# Substitutions in a nanobody against the Noc_0236 MPN domain

The target is the MPN domain of the UPF0758 protein Noc_0236 from Nitrosococcus oceani.

Target sequence: VLTDPQTTQRYLVARLRAYPFEVFSCLFLDNRHRVLAFEELFRGTIDGASVHPREVLKRALAHNAAAVILAHNHPSGVAEPSRADECITQRLKEALALVDIRVLDHIIVGDGETLSFAERGLL

Starting nanobody (VHH), numbered sequentially along the chain: QLQLVESGGGLVQAGGSLRLSCTASGSAKAMGWFRQGPGKEREFVAVISVKFGDTYYVDSVKGRFTISRDNAKNTLYLQMNSLKSEDTAVYYCAAVVDAAYPRRYWGKGTRVTVSS

A model of the two together, with the target as the first chain:
């Protein structure tokens, strides 16, 4: 089990890139941002019907996470975020904030490139 | 500064019901209830997202407790039914104003005692 978040994130990116459909995953981190777990939680087009903040909150609490990094792929290869990606990110931030769990980033994995919500000022 | 004022706590027999209220002095993005039982750490009970209306509950209260909000009165509620002795705790209202830079605001708490 990898505890280094940057190494684990690189592994996650490579894994997500290989899926021919959208997979939404979470990297659960402790207060020192060491990796507690990673889970692939939802499959299919990312929207309000396919991503359930209740399940993300439940899994984060089960791992005693202090923070999460969200990630999903775009099978099209284009890493640009959709309106739905932005909406679900805000919805998750609001749900997790009350239980003191921070969303540190949302990574979109395209073909040969990735996009970070944090770096793009979208978080 | 967001201020939160709880009310509705008290002594109730097991199997009974109680409704807690929390009035907020301003807008919040999420609000919820936590509780701290004797000798225990504060634990999450329920949360509601103000904009989206999503609700989430700890498993031990699911089906018995209902969180709701009256937007016109800026008031959060917790309806507690089928109360058990293990629900005895000080219940705290909590709120977050800005999810991007979360700082949790807390009420002073209201005591709920469930007698056998």
């Amino acid at each position: 089990v990898l505890t280094d978040p940057q190494t684990t994130q690189r592994y996650l990116v490579a894994r997500l890139r290989a899926y021919p459909f959208e997979v939404f995953s979470c990297l659960f981190l402790d207060n020192r941002h060491r990796v507690l777990a990673f889970e692939e939680l939802f499959r299919g087009t990312i929207d309000g019907a396919s991503v359930h903040p209740r399940e993300v909150l439940k899994r984060a609490l089960a791992h005693n996470a202090a923070a999460v990094i969200l990630a999903h792929n775009h099978p099209s290869g284009v890493a640009e975020p959709s309106r739905a990606d932005e909406c679900i990110t805000q919805r998750l931030k609001e749900a997790l904030a009350l239980v003191d769990i921070r969303v540190l980033d949302h990574i979109i994995v395209g073909d040969g490139e990735t996009l970070s919500f944090a770096e793009r000022g979208l978080l | 500064q967001l201020q939160l004022v709880e009310s509705g706590g008290g002594l109730v027999q097991a199997g009974g019901s109680l409704r807690l209220s929390c009035t907020a002095s301003g807008s919040a993005k999420a609000m919820g209830w936590f509780r701290q039982g004797p000798g225990k750490e504060r634990e999450f009970v329920a949360v509601i997202s103000v904009k989206f209306g999503d609700t989430y509950y700890v498993d031990s209260v699911k089906g018995r407790f209902t969180i709701s909000r009256d937007n016109a009165k800026n008031t959060l509620y917790l309806q507690m039914n089928s109360l058990k002795s293990e629900d005895t705790a000080v219940y705290y209202c909590a709120a977050v104003v800005d999810a991007a830079y979360p700082r949790r605001y807390w009420g002073k708490g209201t005591r709920v005692t469930v007698s056998s």

All structures and binding outcomes described here are computed predictions, not measurements.

Design 1. V96L is predicted to be strongly affinity-reducing. In the parent sequence, meaning the best design so far, binder Val96 sits in CDR3 and packs against target Ala97 and Leu98. With leucine there, the nanobody has no reliable placement on the target. Both residues are hydrophobic, so the likely problem is shape: leucine branches farther from the backbone than valine does.

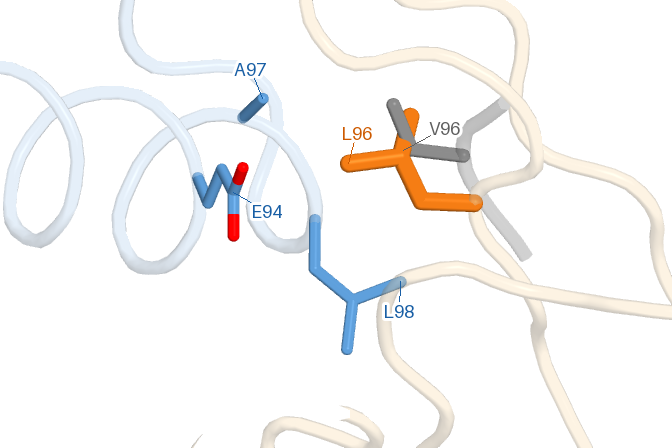
V96L beside target Glu94, Ala97 and Leu98, with the old side chain in gray, the new one in orange and target residues in blue. Dashes in these pictures mark polar contacts in a single prediction; the text counts only contacts that most of the models share.

Design 2. After F52V+R104Q, the binder is expected to show a large loss in affinity relative to the parent sequence. Binder Phe52 in CDR2 lies against target Arg91 and Glu94. Binder Arg104 in CDR3 contacts target Leu98 and Asp100 and hydrogen-bonds to the Leu98 backbone. The variant's binding mode is uncertain, and the lost ring, the lost charge or both could be responsible.

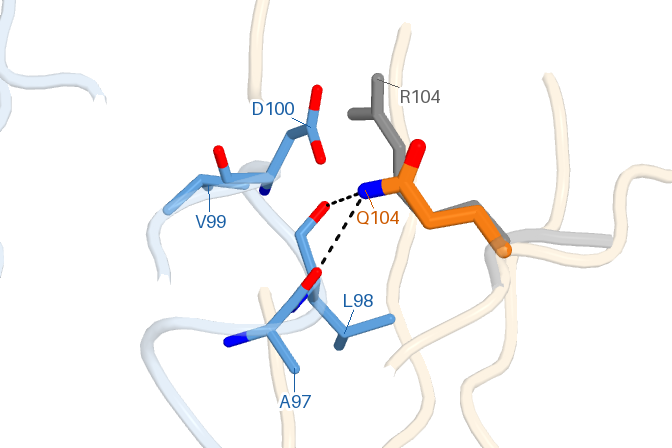
R104Q with target Ala97, Leu98, Val99 and Asp100.

Design 3. What is modeled here is S49R, and it appears to impair binding severely. Binder Ser49, at the start of CDR2, only grazes target Glu94. Arginine could in principle pair with that glutamate, but no dependable complex emerges. A long, charged side chain may be hard to accommodate so near target Arg91.

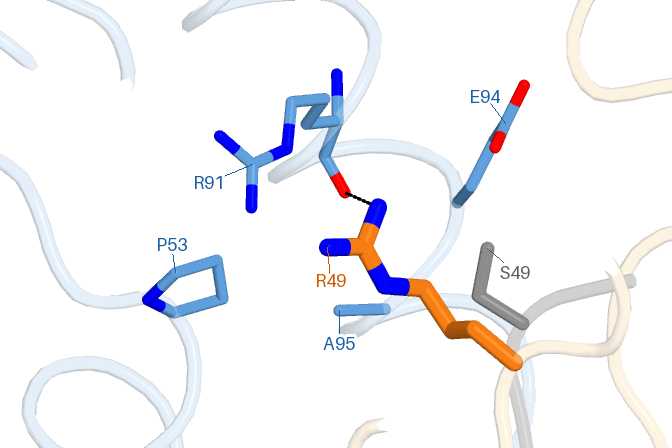
S49R with target Pro53, Arg91, Glu94 and Ala95.

Design 4. Carrying A94M, the predicted complex appears far less stable than that of the parent sequence. Binder Ala94, at the base of CDR3, makes marginal contact with target Leu98, which binder Phe34, Val47, Val96 and Arg104 already surround. The variant cannot be placed with confidence, which suggests that methionine intrudes on the space this leucine needs.

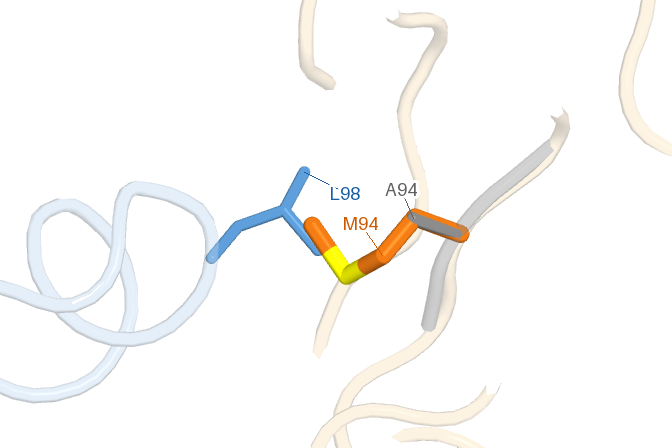
A94M with target Leu98, the variant laid onto the parent's pose.

Design 5. The binder is altered by F52Y+R104K, and its predicted grip on the target stays about as it was. Binder Tyr52 keeps the packing against target Arg91 but not against Glu94. Binder Lys104 retains both the packing and the backbone hydrogen bond with target Leu98, and forms a salt bridge with Asp100. Conserving the ring and the positive charge seems tolerated but brings no gain, so the parent sequence is unchanged.

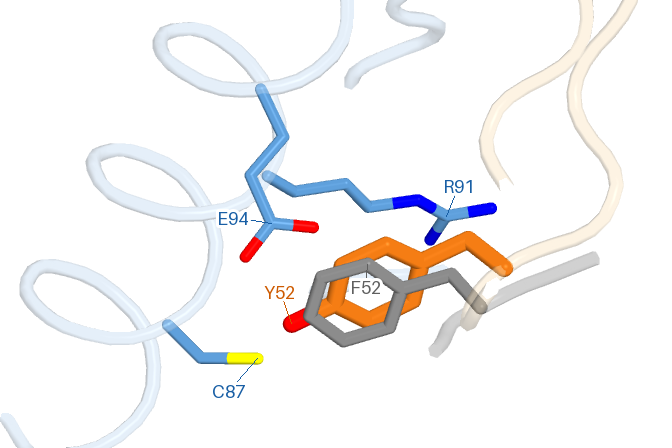
F52Y with target Cys87, Arg91 and Glu94.

Design 6. The prediction for Y56Q+R104Y is a sharp reduction in affinity. Binder Tyr56, just past CDR2, rests on target Arg54 and Leu57, while binder Arg104 engages target Leu98 and Asp100. The substitutions remove a broad packing surface at one site and a positive charge at the other. No clear binding mode remains, and their effects cannot be separated.

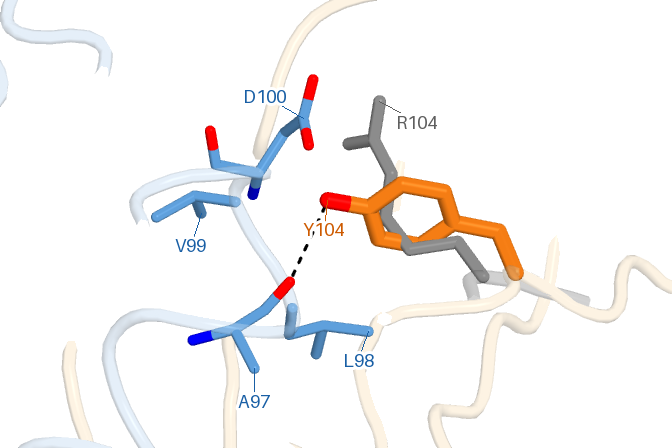
R104Y with target Ala97, Leu98, Val99 and Asp100.

Design 7. After A99L, the binder is expected to gain affinity over the parent sequence. Binder Leu99 in CDR3 packs against target Lys93 and Glu94, as alanine did. The larger side chain plausibly covers more of the hydrocarbon portions of these charged helix residues. The gain comes even though binder Lys29 loses its contact with target Glu94. A99L is carried forward.

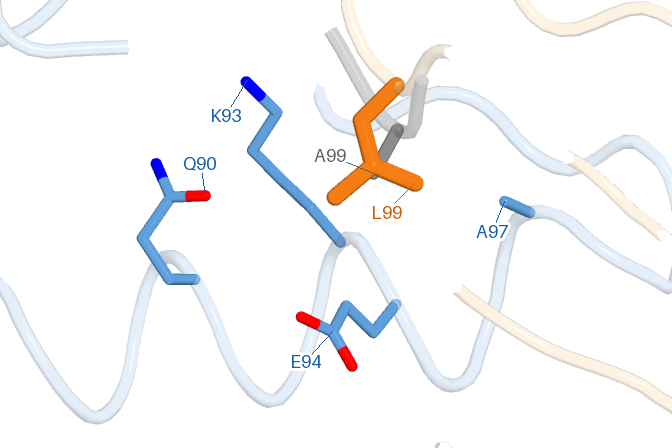
A99L with target Gln90, Lys93, Glu94 and Ala97.

Design 8. The modeled change is K51R+V96I, and it appears to leave binding essentially unaffected. Binder Arg51 in CDR2 only brushes target Glu94, like the lysine it replaces, and binder Ile96 keeps valine's contacts with target Ala97 and Leu98. Isoleucine shares valine's branching at the beta carbon, which may explain why it is tolerated where leucine is not. Neither substitution is retained.

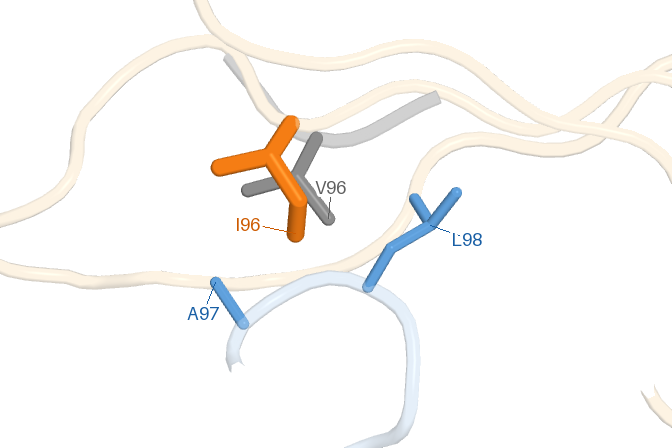
V96I with target Ala97 and Leu98.

Design 9. With D54E, the computed complex appears less stable than that of the parent sequence. Binder Asp54 in CDR2 forms a salt bridge with target Arg91. Glutamate keeps that bridge and adds packing on the same arginine, while binder Phe44 and Ser49 gain packing on target Leu57 and Glu94, respectively. These contacts do not explain the loss, and aspartate stays.

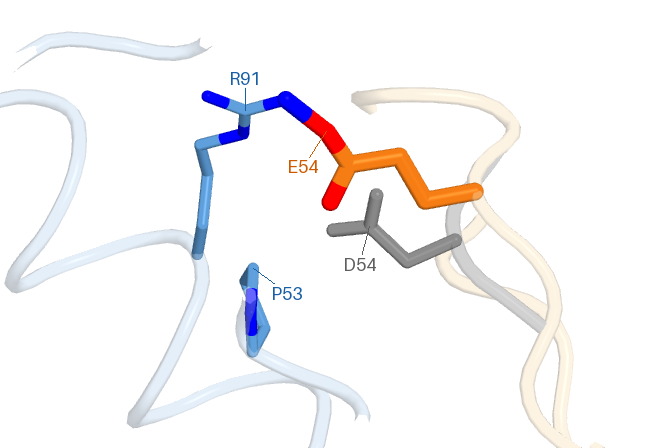
D54E with target Pro53 and Arg91.

Design 10. The binder is altered by D54Y, which greatly loosens its predicted grip. Tyrosine cannot reproduce the salt bridge from binder Asp54 to target Arg91, and the variant has no well-defined position on the target. Taken with design 9, this suggests that the site prefers a side chain that is both acidic and short.

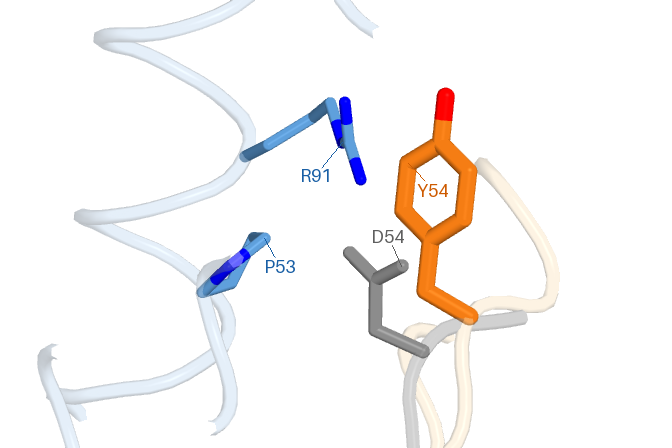
D54Y with target Pro53 and Arg91.

Design 11. R104I is computed to be affinity-reducing. In the parent sequence, binder Arg104 packs against target Leu98 and donates a hydrogen bond to its backbone. The isoleucine side chain offers neither a donor nor a charge, which may account for the loss and fits the tolerance of lysine in design 5. The variant's own contacts are too uncertain to describe.

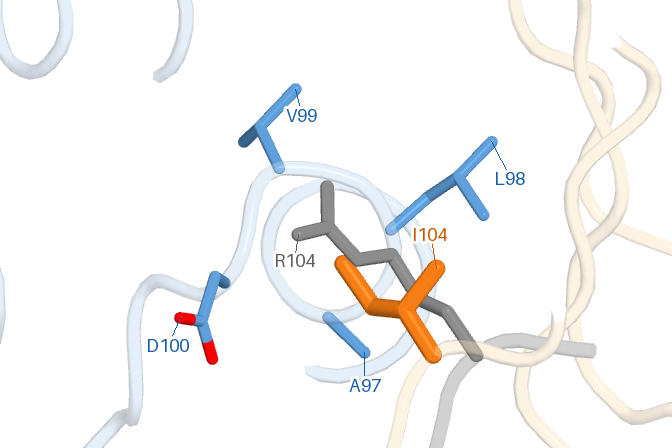
R104I with target Ala97, Leu98, Val99 and Asp100.

Design 12. After G32K+L99R, predicted affinity falls far below that of the parent sequence. Binder Gly32, in the strand following CDR1, lies just within reach of target Leu98, and binder Leu99 covers target Lys93 and Glu94. No reliable complex is obtained. The new lysine may crowd target Leu98, and the new arginine may be repelled by target Lys93, but neither substitution is tested alone.

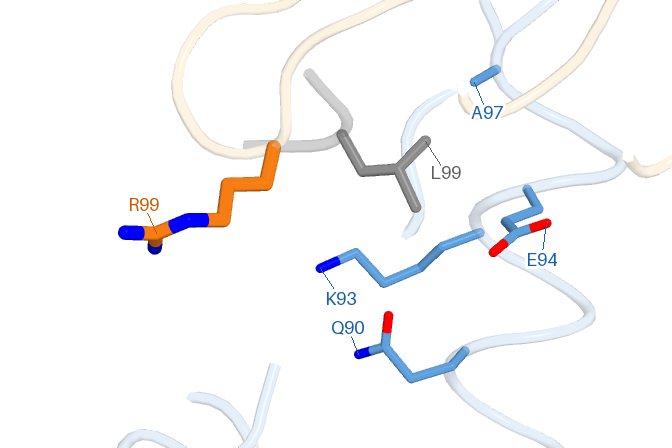
L99R with target Gln90, Lys93, Glu94 and Ala97, the variant laid onto the parent's pose.

Design 13. What is modeled in this case is K51Y, and it appears to enhance binding. Binder Lys51 hardly contacts target Glu94, whereas Tyr51 hydrogen-bonds to it through the backbone. The backbones of binder Val50 and Phe52 gain similar bonds, and binder Ser49 now packs against the same glutamate. Because these bonds use the main chain, tyrosine probably acts by changing how CDR2 sits around Glu94. K51Y joins A99L in the parent sequence.

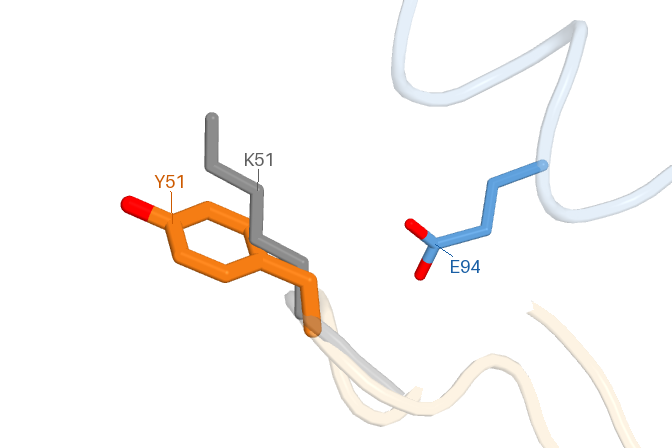
K51Y with target Glu94.

Design 14. Carrying S49E+F52Y, the modeled complex appears much less stable than that of the parent sequence. In the parent, binder Ser49 hydrogen-bonds to target Glu94, and binder Phe52 lies across target Cys87, Gln90, Arg91 and Glu94. The variant has no trustworthy placement. Repulsion between binder Glu49 and target Glu94 is a plausible cause, since Tyr52 is tolerated in design 5, although that result comes from a different background.

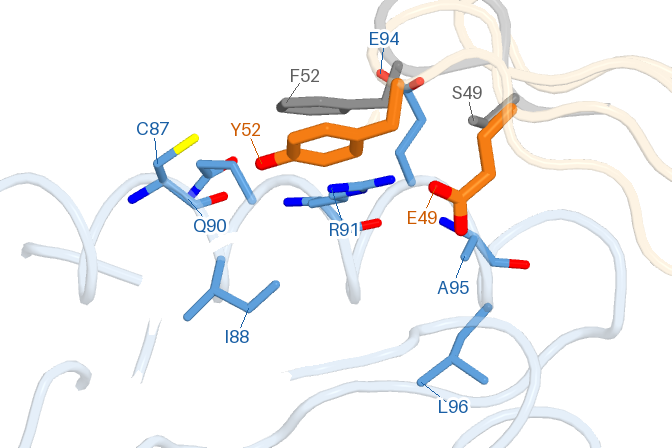
S49E+F52Y with target Cys87, Gln90, Arg91, Glu94 and nearby residues, the variant laid onto the parent's pose.

Design 15. The binder is altered by F52T+D54F, and its predicted hold on the target is greatly weakened. Threonine removes the ring of binder Phe52 from the target helix. Phenylalanine replaces binder Asp54, which touches target Pro53 and pairs with Arg91. The binding mode becomes uncertain, perhaps because target Arg91 loses both an aromatic neighbor and a counter-charge.

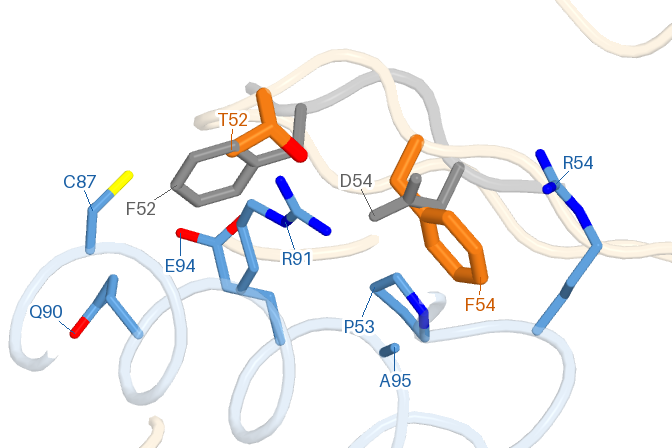
F52T+D54F with target Pro53, Arg54, Cys87, Gln90, Arg91, Glu94 and Ala95.

Design 16. S49L+Y101N is predicted to be affinity-enhancing. Binder Leu49 gives up serine's hydrogen bond to target Glu94 and packs against Arg91, Glu94 and Ala95. Binder Phe44 gains contact with target Leu57, and binder Tyr56 with target Pro53 and Ala95. The backbone hydrogen bonds from binder Val50, Tyr51 and Phe52 to target Glu94 disappear, so broader nonpolar packing seems to outweigh them. Binder position 101 has no steady target contact as tyrosine or asparagine, but an indirect contribution cannot be excluded. Both substitutions are carried forward.

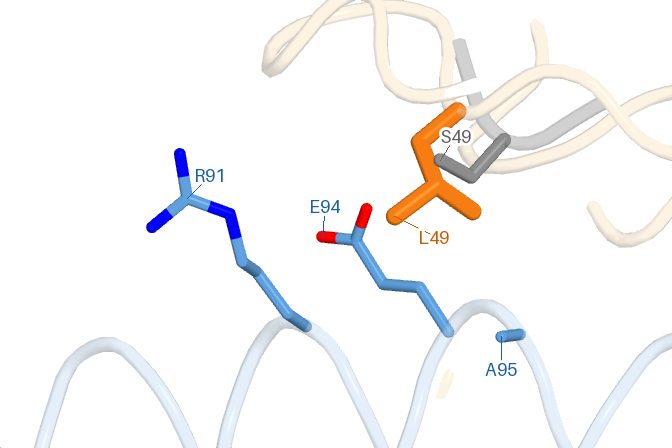
S49L with target Arg91, Glu94 and Ala95.

Design 17. After G32Q, the binder is expected to show a steep loss in affinity relative to the parent sequence. Binder Gly32 scarcely meets target Leu98, yet glutamine there leaves the nanobody without a convincing placement. The likely inference, consistent with design 12, is that the absence of a side chain makes room for this target leucine.

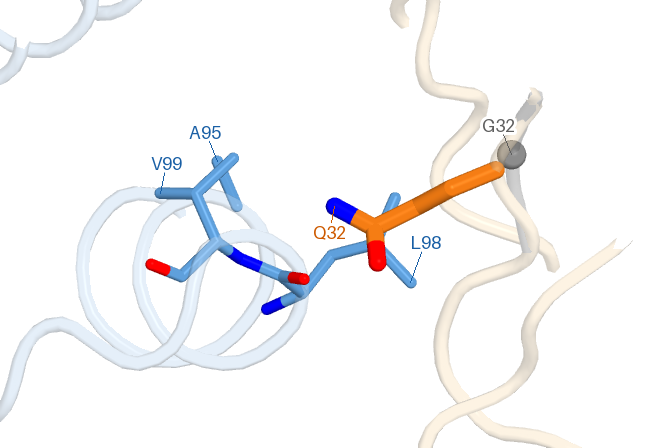
G32Q with target Ala95, Leu98 and Val99, the variant laid onto the parent's pose.

Design 18. The modeled substitution is F52I, and it appears to impair binding severely. Binder Phe52 spans target Cys87, Gln90, Arg91 and Glu94, whereas no contacts can be reliably assigned to isoleucine. Hydrophobicity alone seems insufficient. A need for a flat ring would also fit the designs containing valine, threonine or tyrosine here.

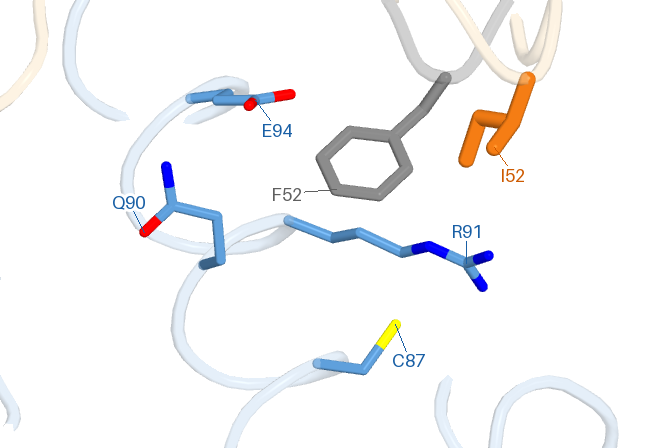
F52I with target Cys87, Gln90, Arg91 and Glu94.

Design 19. Carrying K29E, the predicted complex appears far less stable than that of the parent sequence. In the current parent, binder Lys29 in CDR1 again rests against target Glu94. Reversing its charge would bring two carboxylates close together, and their repulsion may be why no settled binding mode emerges. Lysine is retained.

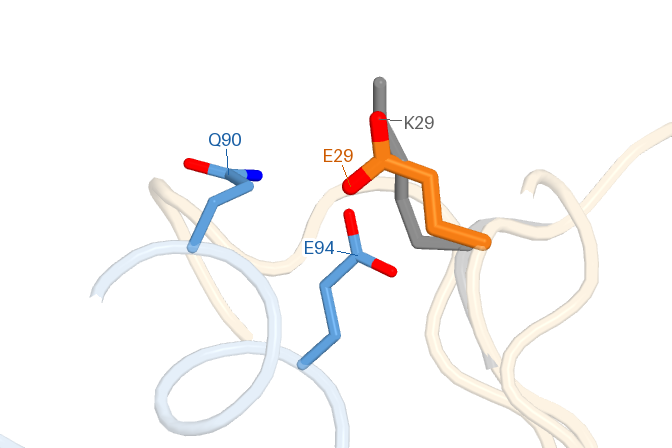
K29E with target Gln90 and Glu94, the variant laid onto the parent's pose.

The best design overall is design 16, which differs from the start by S49L+K51Y+A99L+Y101N. It is predicted to bind far better than the starting nanobody, and its interface is modeled with confidence.

Final sequence: QLQLVESGGGLVQAGGSLRLSCTASGSAKAMGWFRQGPGKEREFVAVILVYFGDTYYVDSVKGRFTISRDNAKNTLYLQMNSLKSEDTAVYYCAAVVDLANPRRYWGKGTRVTVSS

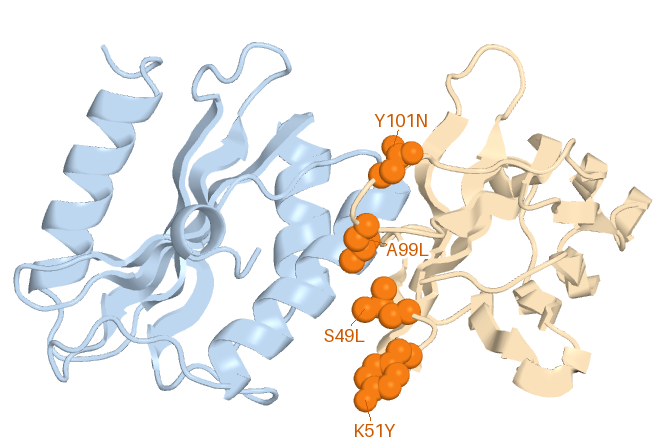
The whole final complex, with the target in pale blue, the binder in pale orange and the side chains that differ from the start as orange spheres.

The predictions favor a binder that meets this largely helical site with a closely fitted hydrophobic surface. Binder Phe34, Val47 and Val96 gather around target Leu98, while binder Phe44 covers target Leu57, Leu61 and Val99. Binder Tyr56 extends the packing over target Pro53, Arg54, Leu57 and Ala95. Along the target helix bearing Arg91 and Glu94, the favored binder has leucines at positions 49 and 99 and an aromatic ring at 52. Tyrosine is preferred to lysine at binder position 51, and a beta-branched side chain suits position 96.

Around this core, the predictions favor complementary polar groups. Binder Asp54 pairs with target Arg91, and binder Lys29 lies against target Glu94. A long, positive side chain at binder position 104 reaches the backbone of target Leu98, beside Asp100. The final model also has a salt bridge from binder Asp59 to target Lys58, and it places binder Lys62 near the like-charged target Arg54, but neither binder position is varied here.

The predictions disfavor bulky side chains at binder positions 32 and 94, where glycine and alanine appear to leave room for target Leu98. They also argue against a negative charge at binder position 29, a charged residue at 49, a nonaromatic residue at 52, a longer or aromatic residue at 54, leucine at 96 and loss of the basic side chain at 104.